# Antibody Fv designs against an ANTAR domain-containing protein

The starting Fv covers a largely helical surface of an ANTAR domain-containing protein from Alphaproteobacteria, where acidic side chains and histidines lie beside a hydrophobic patch. All structures and outcomes here are computed, and none is measured.

Target: MLDLATERRHLAKAEIDIAAGERRIAQQAELVARLHLGGHNTVQAEALLETLRETLLSWQDHRDLIRYTIARLESETAPGRPR

Starting Fv: VH: QVQLQQSGTELKKPGASVKISCKATGYNIFNHITEWIKQRPGHGLEWIGEINLYNGSINYNENFKGKATFTANTSSNTVYMQLSSLTSEDSAVYYCARSRGHRSIGYWGQGTLVTVSA VL: DIVMTQSQKFMSTSVGDRVSVTCKASQNDGYTLAWYQEKPGQSPKTLIYSASKRASGVPDRFTGSASGTDFTLTITNVQSEDLAEYFCQQSYGGRLTFGGGTKLEIK

Co-folded model of the target and the binder:
């Protein structure tokens, strides 16, 4: 069942995962740049970079869903909440 | 790659039912809201409803209550919409889509054409 | 319920032009306005969310803006591949509502 304490822990984990994903993207982008400057084929490295970016977008969308869930739960405990 | 792959074209008679599948790849359906949208030629886009597997809720547009039913199979990462008691008004292209947390749509399926004719 | 009105059903423009597609909401949430592009024979694609944020891979020539309940999708340096129907959408009260669409023709 959803409760605020649990959802706040989910949000904290989601933020940690997003930060790690951002670091992986930065590292992969550096690799693509080094391969390009060295005259090497970059096709597979670029494909992975795009996959990492899509994954991050999905994690950010999920984090936003957690934020929405928290806002709803906070509203349900406050006077005057619309139905 | 994020993809929503829908089942194929359906030709149905009035009074029948149809079940459209929406298989997601590249993400876990438990972490997102799946929207269902109807498009008839010349009528634009109409929201049917949504299934939120993260919190377990289902919301239907009032116009589709009793018409549409959403289910999911988590082991196949697939969401379903069943349309019952089909009439010619149900002839349309139906989309599944992944919602963003701001209740807009991030990714669309390719659509499923349903044709209802005697 | 929100009504989303796109008063121009058809617009015609030329490559290189600037065009604005408008959408009026009967009520304003402010945070959930989106724009979608539907090219002939293709499913819709998200261009803009949260009124003004570009979705991934959307060129800078697409810009969303808002003033009260009036929302605008602006396309600069129009390209032939921009031939499409454009829909606005807002979420309010847990429901998604779409505008009627604007078909953009390129001469």
């Amino acid at each position: 069942m959803l409760d605020l304490a649990t959802e706040r822990r989910h949000l904290a984990k989601a933020e940690i995962d997003i930060a790690a994903g951002e670091r992986r993207i930065a590292q992969q982008a550096e690799l693509v740049a080094r391969l390009h400057l060295g005259g090497h084929n970059t096709v597979q490295a670029e494909a992975l970079l795009e996959t990492l970016r899509e994954t991050l977008l999905s994690w950010q969308d999920h984090r936003d869903l957690i934020r929405y869930t928290i806002a709803r739960l906070e509203s349900e405990t406050a006077p005057g909440r619309p139905r | 790659q994020v993809q929503l792959q829908q089942s194929g074209t359906e030709l149905k008679k009035p009074g029948a039912s149809v079940k459209i599948s929406c298989k997601a790849t590249g993400y876990n359906i438990f972490n997102h809201i799946t929207e269902w949208i109807k498009q008839r030629p010349g009528h634009g886009l109409e929201w049917i409803g949504e299934i939120n597997l993260y919190n377990g809720s289902i919301n239907y547009n009032e116009n589709f209550k009793g018409k549409a039913t959403f289910t999911a199979n988590t082991s196949s990462n697939t969401v379903y919409m069943q349309l019952s008691s089909l009439t010619s008004e149900d002839s349309a292209v139906y989309y599944c889509a992944r919602s963003r947390g701001h209740r807009s749509i991030g990714y669309w399926g390719q659509g499923t054409l349903v044709t209802v004719s005697a | 319920d929100i009504v989303m009105t796109q008063s121009q059903k058809f617009m015609s423009t030329s490559v290189g032009d600037r065009v604005s597609v408008t959408c009026k909401a009967s009520q304003n949430d402010g945070y959930t306005l989106a724009w979608y592009q539907e090219k002939p024979g293709q499913s819709p694609k998200t261009l803009i969310y949260s009124a003004s944020k570009r979705a991934s891979g959307v060129p800078d020539r697409f810009t969303g803006s808002a003033s009260g309940t009036d929302f605008t999708l602006t396309i600069t340096n129009v390209q032939s591949e921009d031939l499409a129907e454009y829909f606005c959408q807002q979420s309010y009260g847990g429901r998604l509502t779409f505008g009627g669409g604007t078909k953009l023709e390129i001469k």

HC and LC mark the binder's heavy and light chains, each numbered sequentially. Each mutant is built on and compared with the incumbent, the best design so far.

## 1. HC N31->F and HC H32->F

These CDR-H1 replacements leave the predicted hold on the target looser. In the incumbent, HC N31 touches target H62 and hydrogen-bonds to it through the backbone, while HC H32 rests against target S58, D61 and H62. The mutant has no reliable placement, so the cause is unclear.

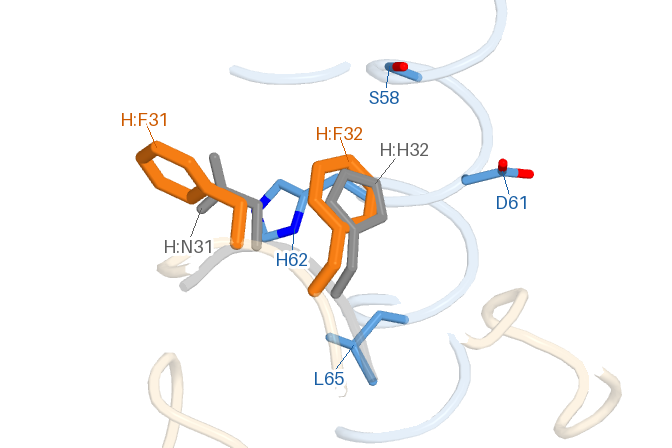
HC H32->F and N31->F near target S58, D61, H62 and L65, with old side chains gray, new ones orange and target residues blue. Here and below, any dashes link polar atoms that lie close in one sampled model; the text counts only contacts that most of the models share.

## 2. HC H32->F and HC I33->L

In predicted binding, this pair makes the binder inferior to the incumbent. HC I33 lies against target L65, and leucine would preserve that hydrophobic character, but the mutant docks too uncertainly to show new contacts.

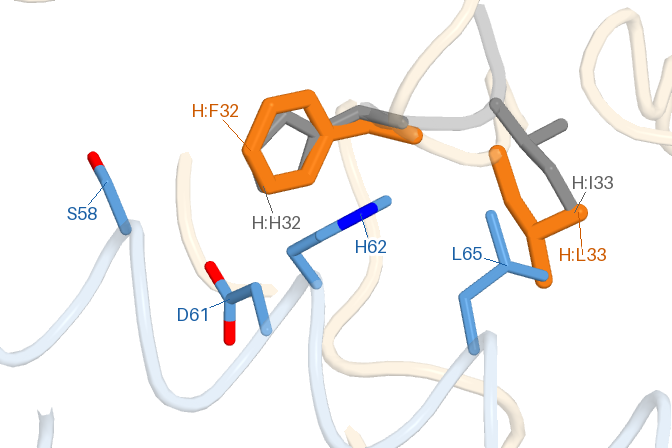
HC H32->F and I33->L with target S58, D61, H62 and L65.

## 3. HC H32->F and HC N55->L

The predicted effect of these replacements is weaker binding. HC N55, in CDR-H2, meets target loop residue L2. Leucine looks like a natural partner for it, yet no dependable complex emerges.

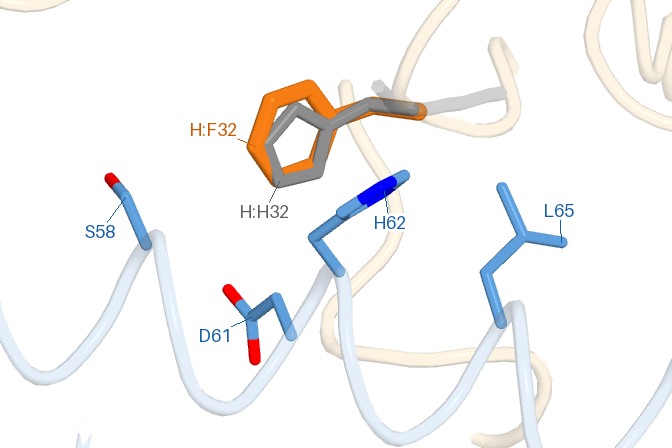
HC H32->F with target S58, D61, H62 and L65.

## 4. HC N31->F and HC N55->L

Together these leave the modelled hold far looser. Both trade a polar amide for a hydrophobic group, beside target H62 and L2 respectively. With the docking unresolved, neither can be singled out.

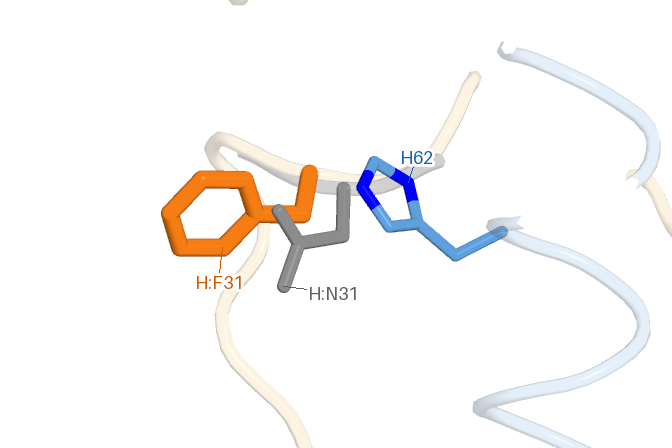
HC N31->F near target H62, laid onto the earlier design's pose.

## 5. HC H32->F and LC Y31->G

In predicted binding, this mutant is superior to the incumbent, and both replacements carry forward. HC F32 keeps the histidine's contacts with target S58, D61 and H62. LC position 31, in CDR-L1, has no steady target contact before or after.

Elsewhere, HC H102 gains hydrogen bonding to target D64, including through the backbone, while HC R98 loses its packing against target S58. Removing the LC tyrosine may let CDR-H3 settle differently, but that is an inference.

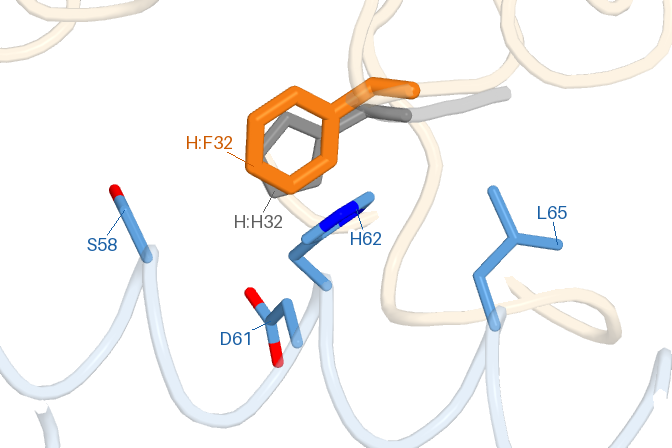
HC H32->F beside target S58, D61, H62 and L65.

## 6. HC N31->F and HC N55->L

On the new incumbent, this pair is expected to weaken binding greatly. HC N31 still engages target H62, whereas HC N55 now only grazes target L2. Again the mutant cannot be placed reliably, so the changed background does not rescue the combination.

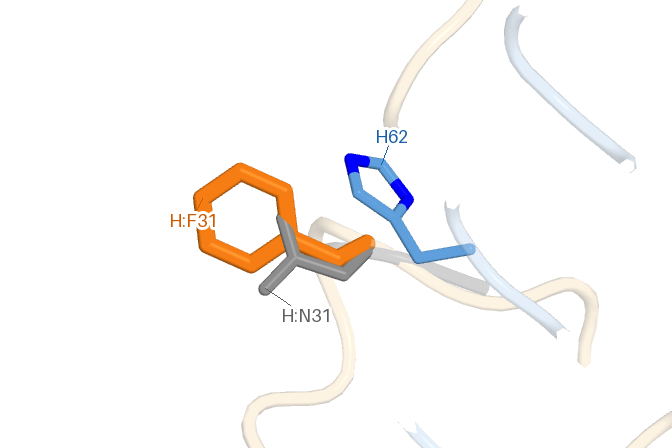
HC N31->F beside target H62.

## 7. HC N31->Y and HC Y54->W

These replacements leave the predicted grip much looser. HC Y54, in CDR-H2, hydrogen-bonds to target E7 and H10 and nestles against E7, H62, L65 and I66. Tryptophan is bulkier and lacks the hydroxyl, which could spoil that fit, although HC Y31 may contribute and the mutant's geometry is uncertain.

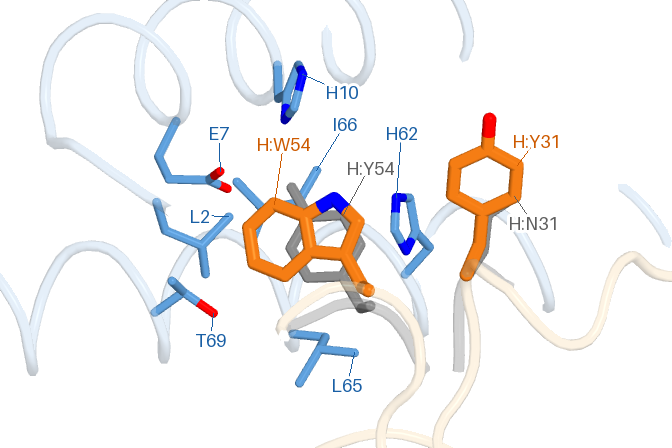
HC Y54->W and N31->Y near target E7, H10, H62, L65 and I66, laid onto the earlier design's pose.

## 8. HC Y54->H and HC R100->K

This mutant is predicted to be a far poorer binder than the incumbent. Histidine has less reach than HC Y54. Lysine keeps the charge of HC R100, in CDR-H3, but lacks the guanidinium group that forms a salt bridge with target D61. Either could matter, and no trustworthy arrangement is available to separate them.

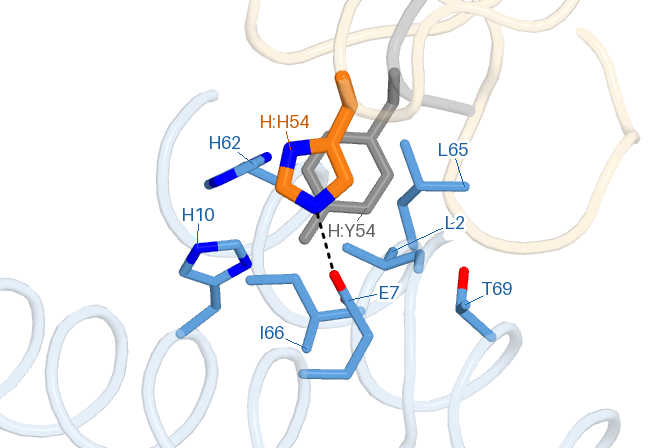
HC Y54->H with target E7, H10, H62, L65 and I66.

## 9. HC Y54->T and HC G101->Y

The expected effect is much weaker binding, with no settled docking. Threonine offers a hydroxyl but is probably too short to stand in for HC Y54. Meanwhile, a large ring arrives at HC position 101 in CDR-H3, where glycine only brushes target D61, D64 and L65.

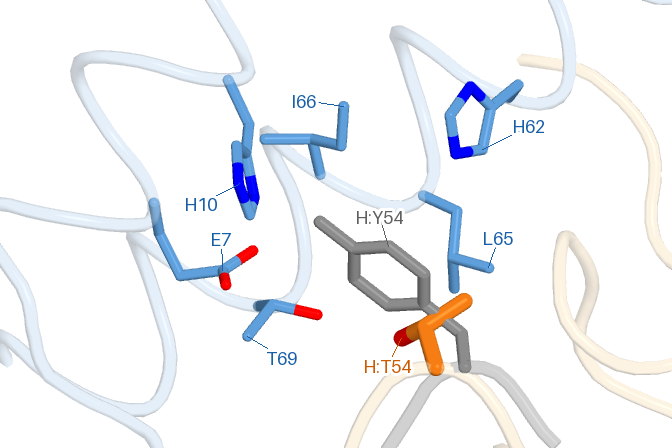
HC Y54->T with target E7, H10, H62, L65 and I66.

## 10. HC Y54->N and HC S99->P

The computed hold becomes far looser with this pair. Asparagine can hydrogen-bond but has no ring to lay against target L65 and I66. HC S99 makes only glancing contact with target D61, yet proline could distort CDR-H3. Both explanations are tentative, since the mutant's position is poorly defined.

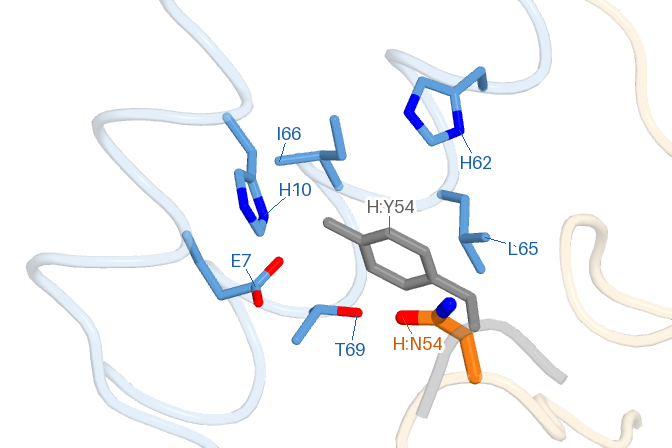
HC Y54->N with target E7, H10, H62, L65 and I66.

## 11. HC F32->L and HC G101->Y

As a predicted binder, this mutant is inferior to the incumbent. HC L32 retains contact with target S58, D61 and H62. HC Y101 reaches target Q60 and D64 and makes a backbone hydrogen bond to D61. However, neighbouring HC H102 loses its hydrogen bonding to target D64 and its contact with Y68, so the tyrosine may gain its contacts at that neighbour's expense.

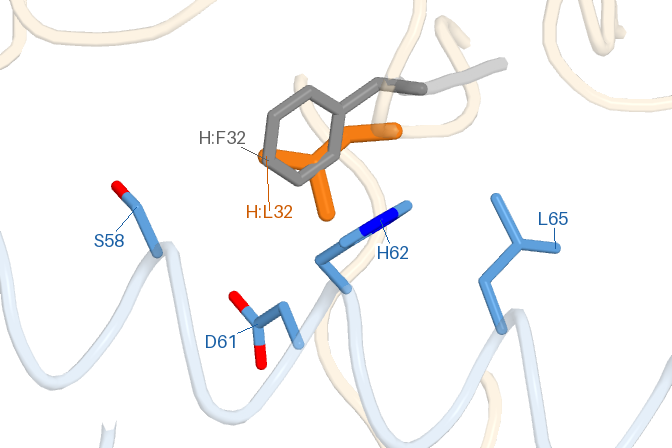
HC F32->L with target S58, D61, H62 and L65.

## 12. HC N31->F and HC H102->L

These replacements are expected to strengthen binding, and this mutant becomes the incumbent. HC F31 preserves both the packing and the backbone hydrogen bond at target H62. HC L102 gives up the histidine's hydrogen bonding to target D64 and lies against L65 as well as Y68, a plausible hydrophobic match.

HC R100 shifts its packing from target D61 to L57, HC G101 gains a backbone hydrogen bond to target D61, and LC S56 gains a hydrogen bond to target E54. HC Q1 loses its backbone bond to target E54. The benefit cannot be assigned to either replacement alone.

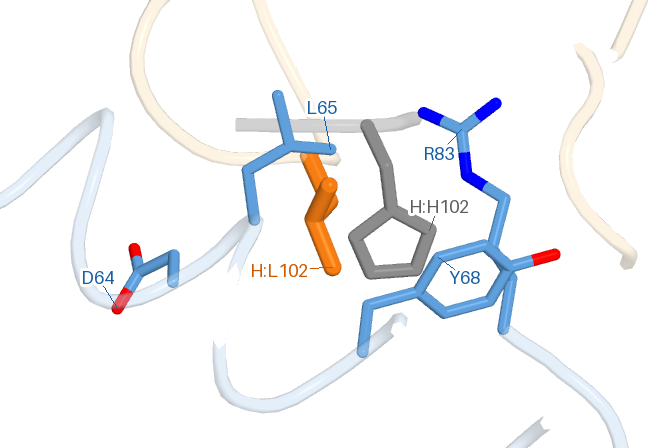
HC H102->L with target D64, L65 and Y68.

## 13. HC I33->L and LC S56->L

This pair leaves the predicted hold tighter, and both replacements are kept. HC L33 meets target L65 as isoleucine does. In CDR-L2, LC S56 hydrogen-bonds to target E50 and E54, whereas leucine lies along R53, E54 and L57. Covering L57 and the aliphatic parts of the charged side chains may outweigh the lost bonds, though the HC replacement could also help.

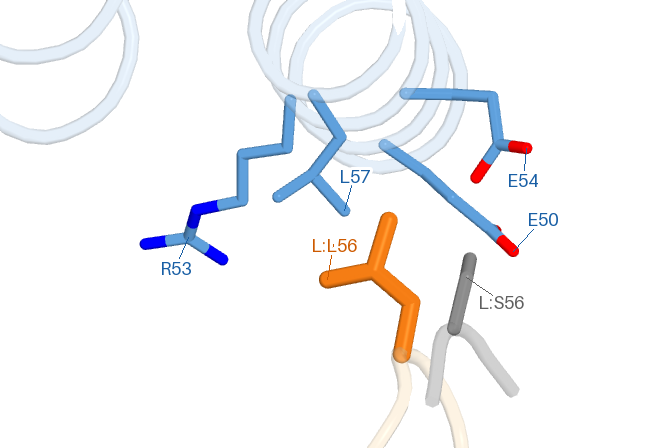
LC S56->L with target E50, R53, E54 and L57.

## 14. HC L33->F and HC N55->S

In modelled binding, these replacements make the binder far inferior to the incumbent. Phenylalanine may crowd target L65. HC N55 only skims target L2, Y68, T69 and R72, so any importance it has may lie in shaping CDR-H2. The model cannot seat the mutant well enough to check either idea.

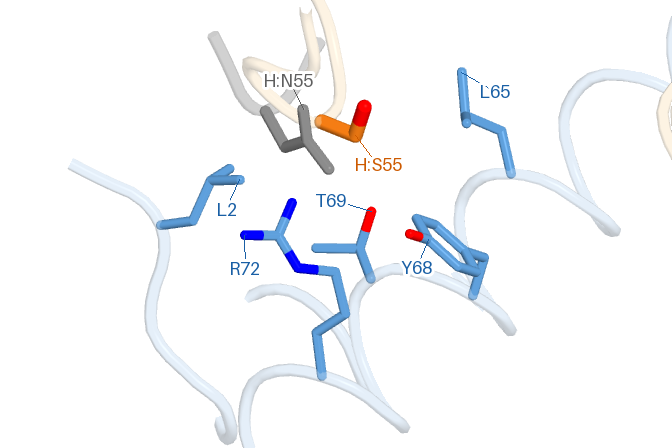
HC N55->S near target L2, Y68, T69 and R72, laid onto the earlier design's pose.

## 15. HC F31->G and HC G101->Y

The predicted result is much weaker binding, and the docking is ambiguous. Glycine removes the HC ring that touches target H62. Tyrosine adds bulk where the backbone of HC G101 bonds to target D61, and may disturb adjacent HC L102.

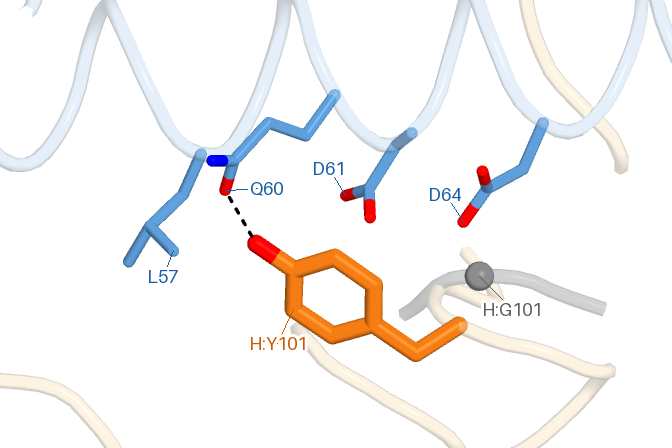
HC G101->Y with target L57, Q60, D61 and D64.

## 16. HC F31->W and HC G101->P

This combination leaves the modelled hold far looser. Tryptophan enlarges the ring beside target H62, while proline restricts the backbone and removes its NH, which could break the hydrogen bond from HC G101 to target D61. No credible complex is available to confirm this.

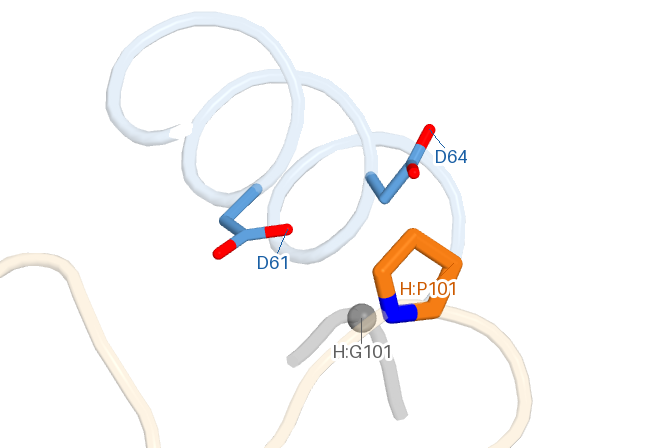
HC G101->P with target D61 and D64.

## The resulting design

The best design is mutant 13, carrying HC N31->F, H32->F, I33->L and H102->L with LC Y31->G and S56->L. Its predicted binding is far better than that of the starting Fv, with moderate confidence in the interface.

Final Fv: VH: QVQLQQSGTELKKPGASVKISCKATGYNIFFFLTEWIKQRPGHGLEWIGEINLYNGSINYNENFKGKATFTANTSSNTVYMQLSSLTSEDSAVYYCARSRGLRSIGYWGQGTLVTVSA VL: DIVMTQSQKFMSTSVGDRVSVTCKASQNDGGTLAWYQEKPGQSPKTLIYSASKRALGVPDRFTGSASGTDFTLTITNVQSEDLAEYFCQQSYGGRLTFGGGTKLEIK

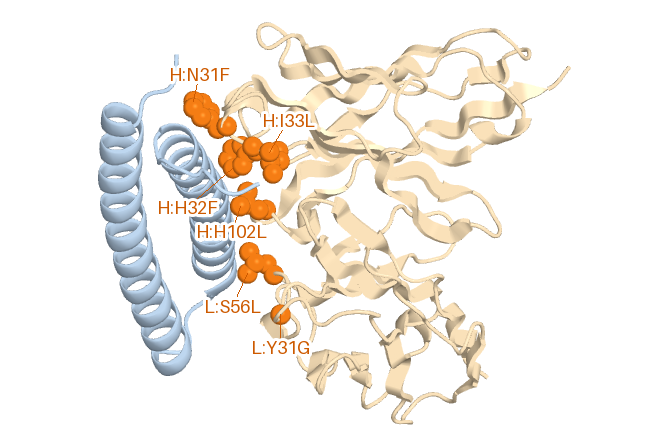
The final complex, with the target pale blue, the binder pale orange and side chains that differ from the start as orange spheres.

## What this target wants

The predictions favor a polar core with hydrophobic side chains around it. Target D61 takes salt bridges from HC R98 and R100 and a backbone hydrogen bond from HC G101. HC R98 also hydrogen-bonds to target S58, and HC Y107 to target E54. Tyrosine at HC position 54 bonds to target E7 and H10 while covering H62, L65, I66 and T69.

Around this core, the models favor phenylalanines at HC positions 31 and 32 beside target H62, leucines at HC positions 33 and 102 against target L65, and leucine at LC position 56 against target L57. Glycine at LC position 31 accompanies these without steady target contact.

The predictions argue against replacing HC Y54, N55 or G101, and against proline in CDR-H3, although each such change is tested only alongside another. Context matters: HC F31, F32 and L33 all appear in losing mutants as well as in the final design, so they are best retained with the partners that accompany their predicted gains.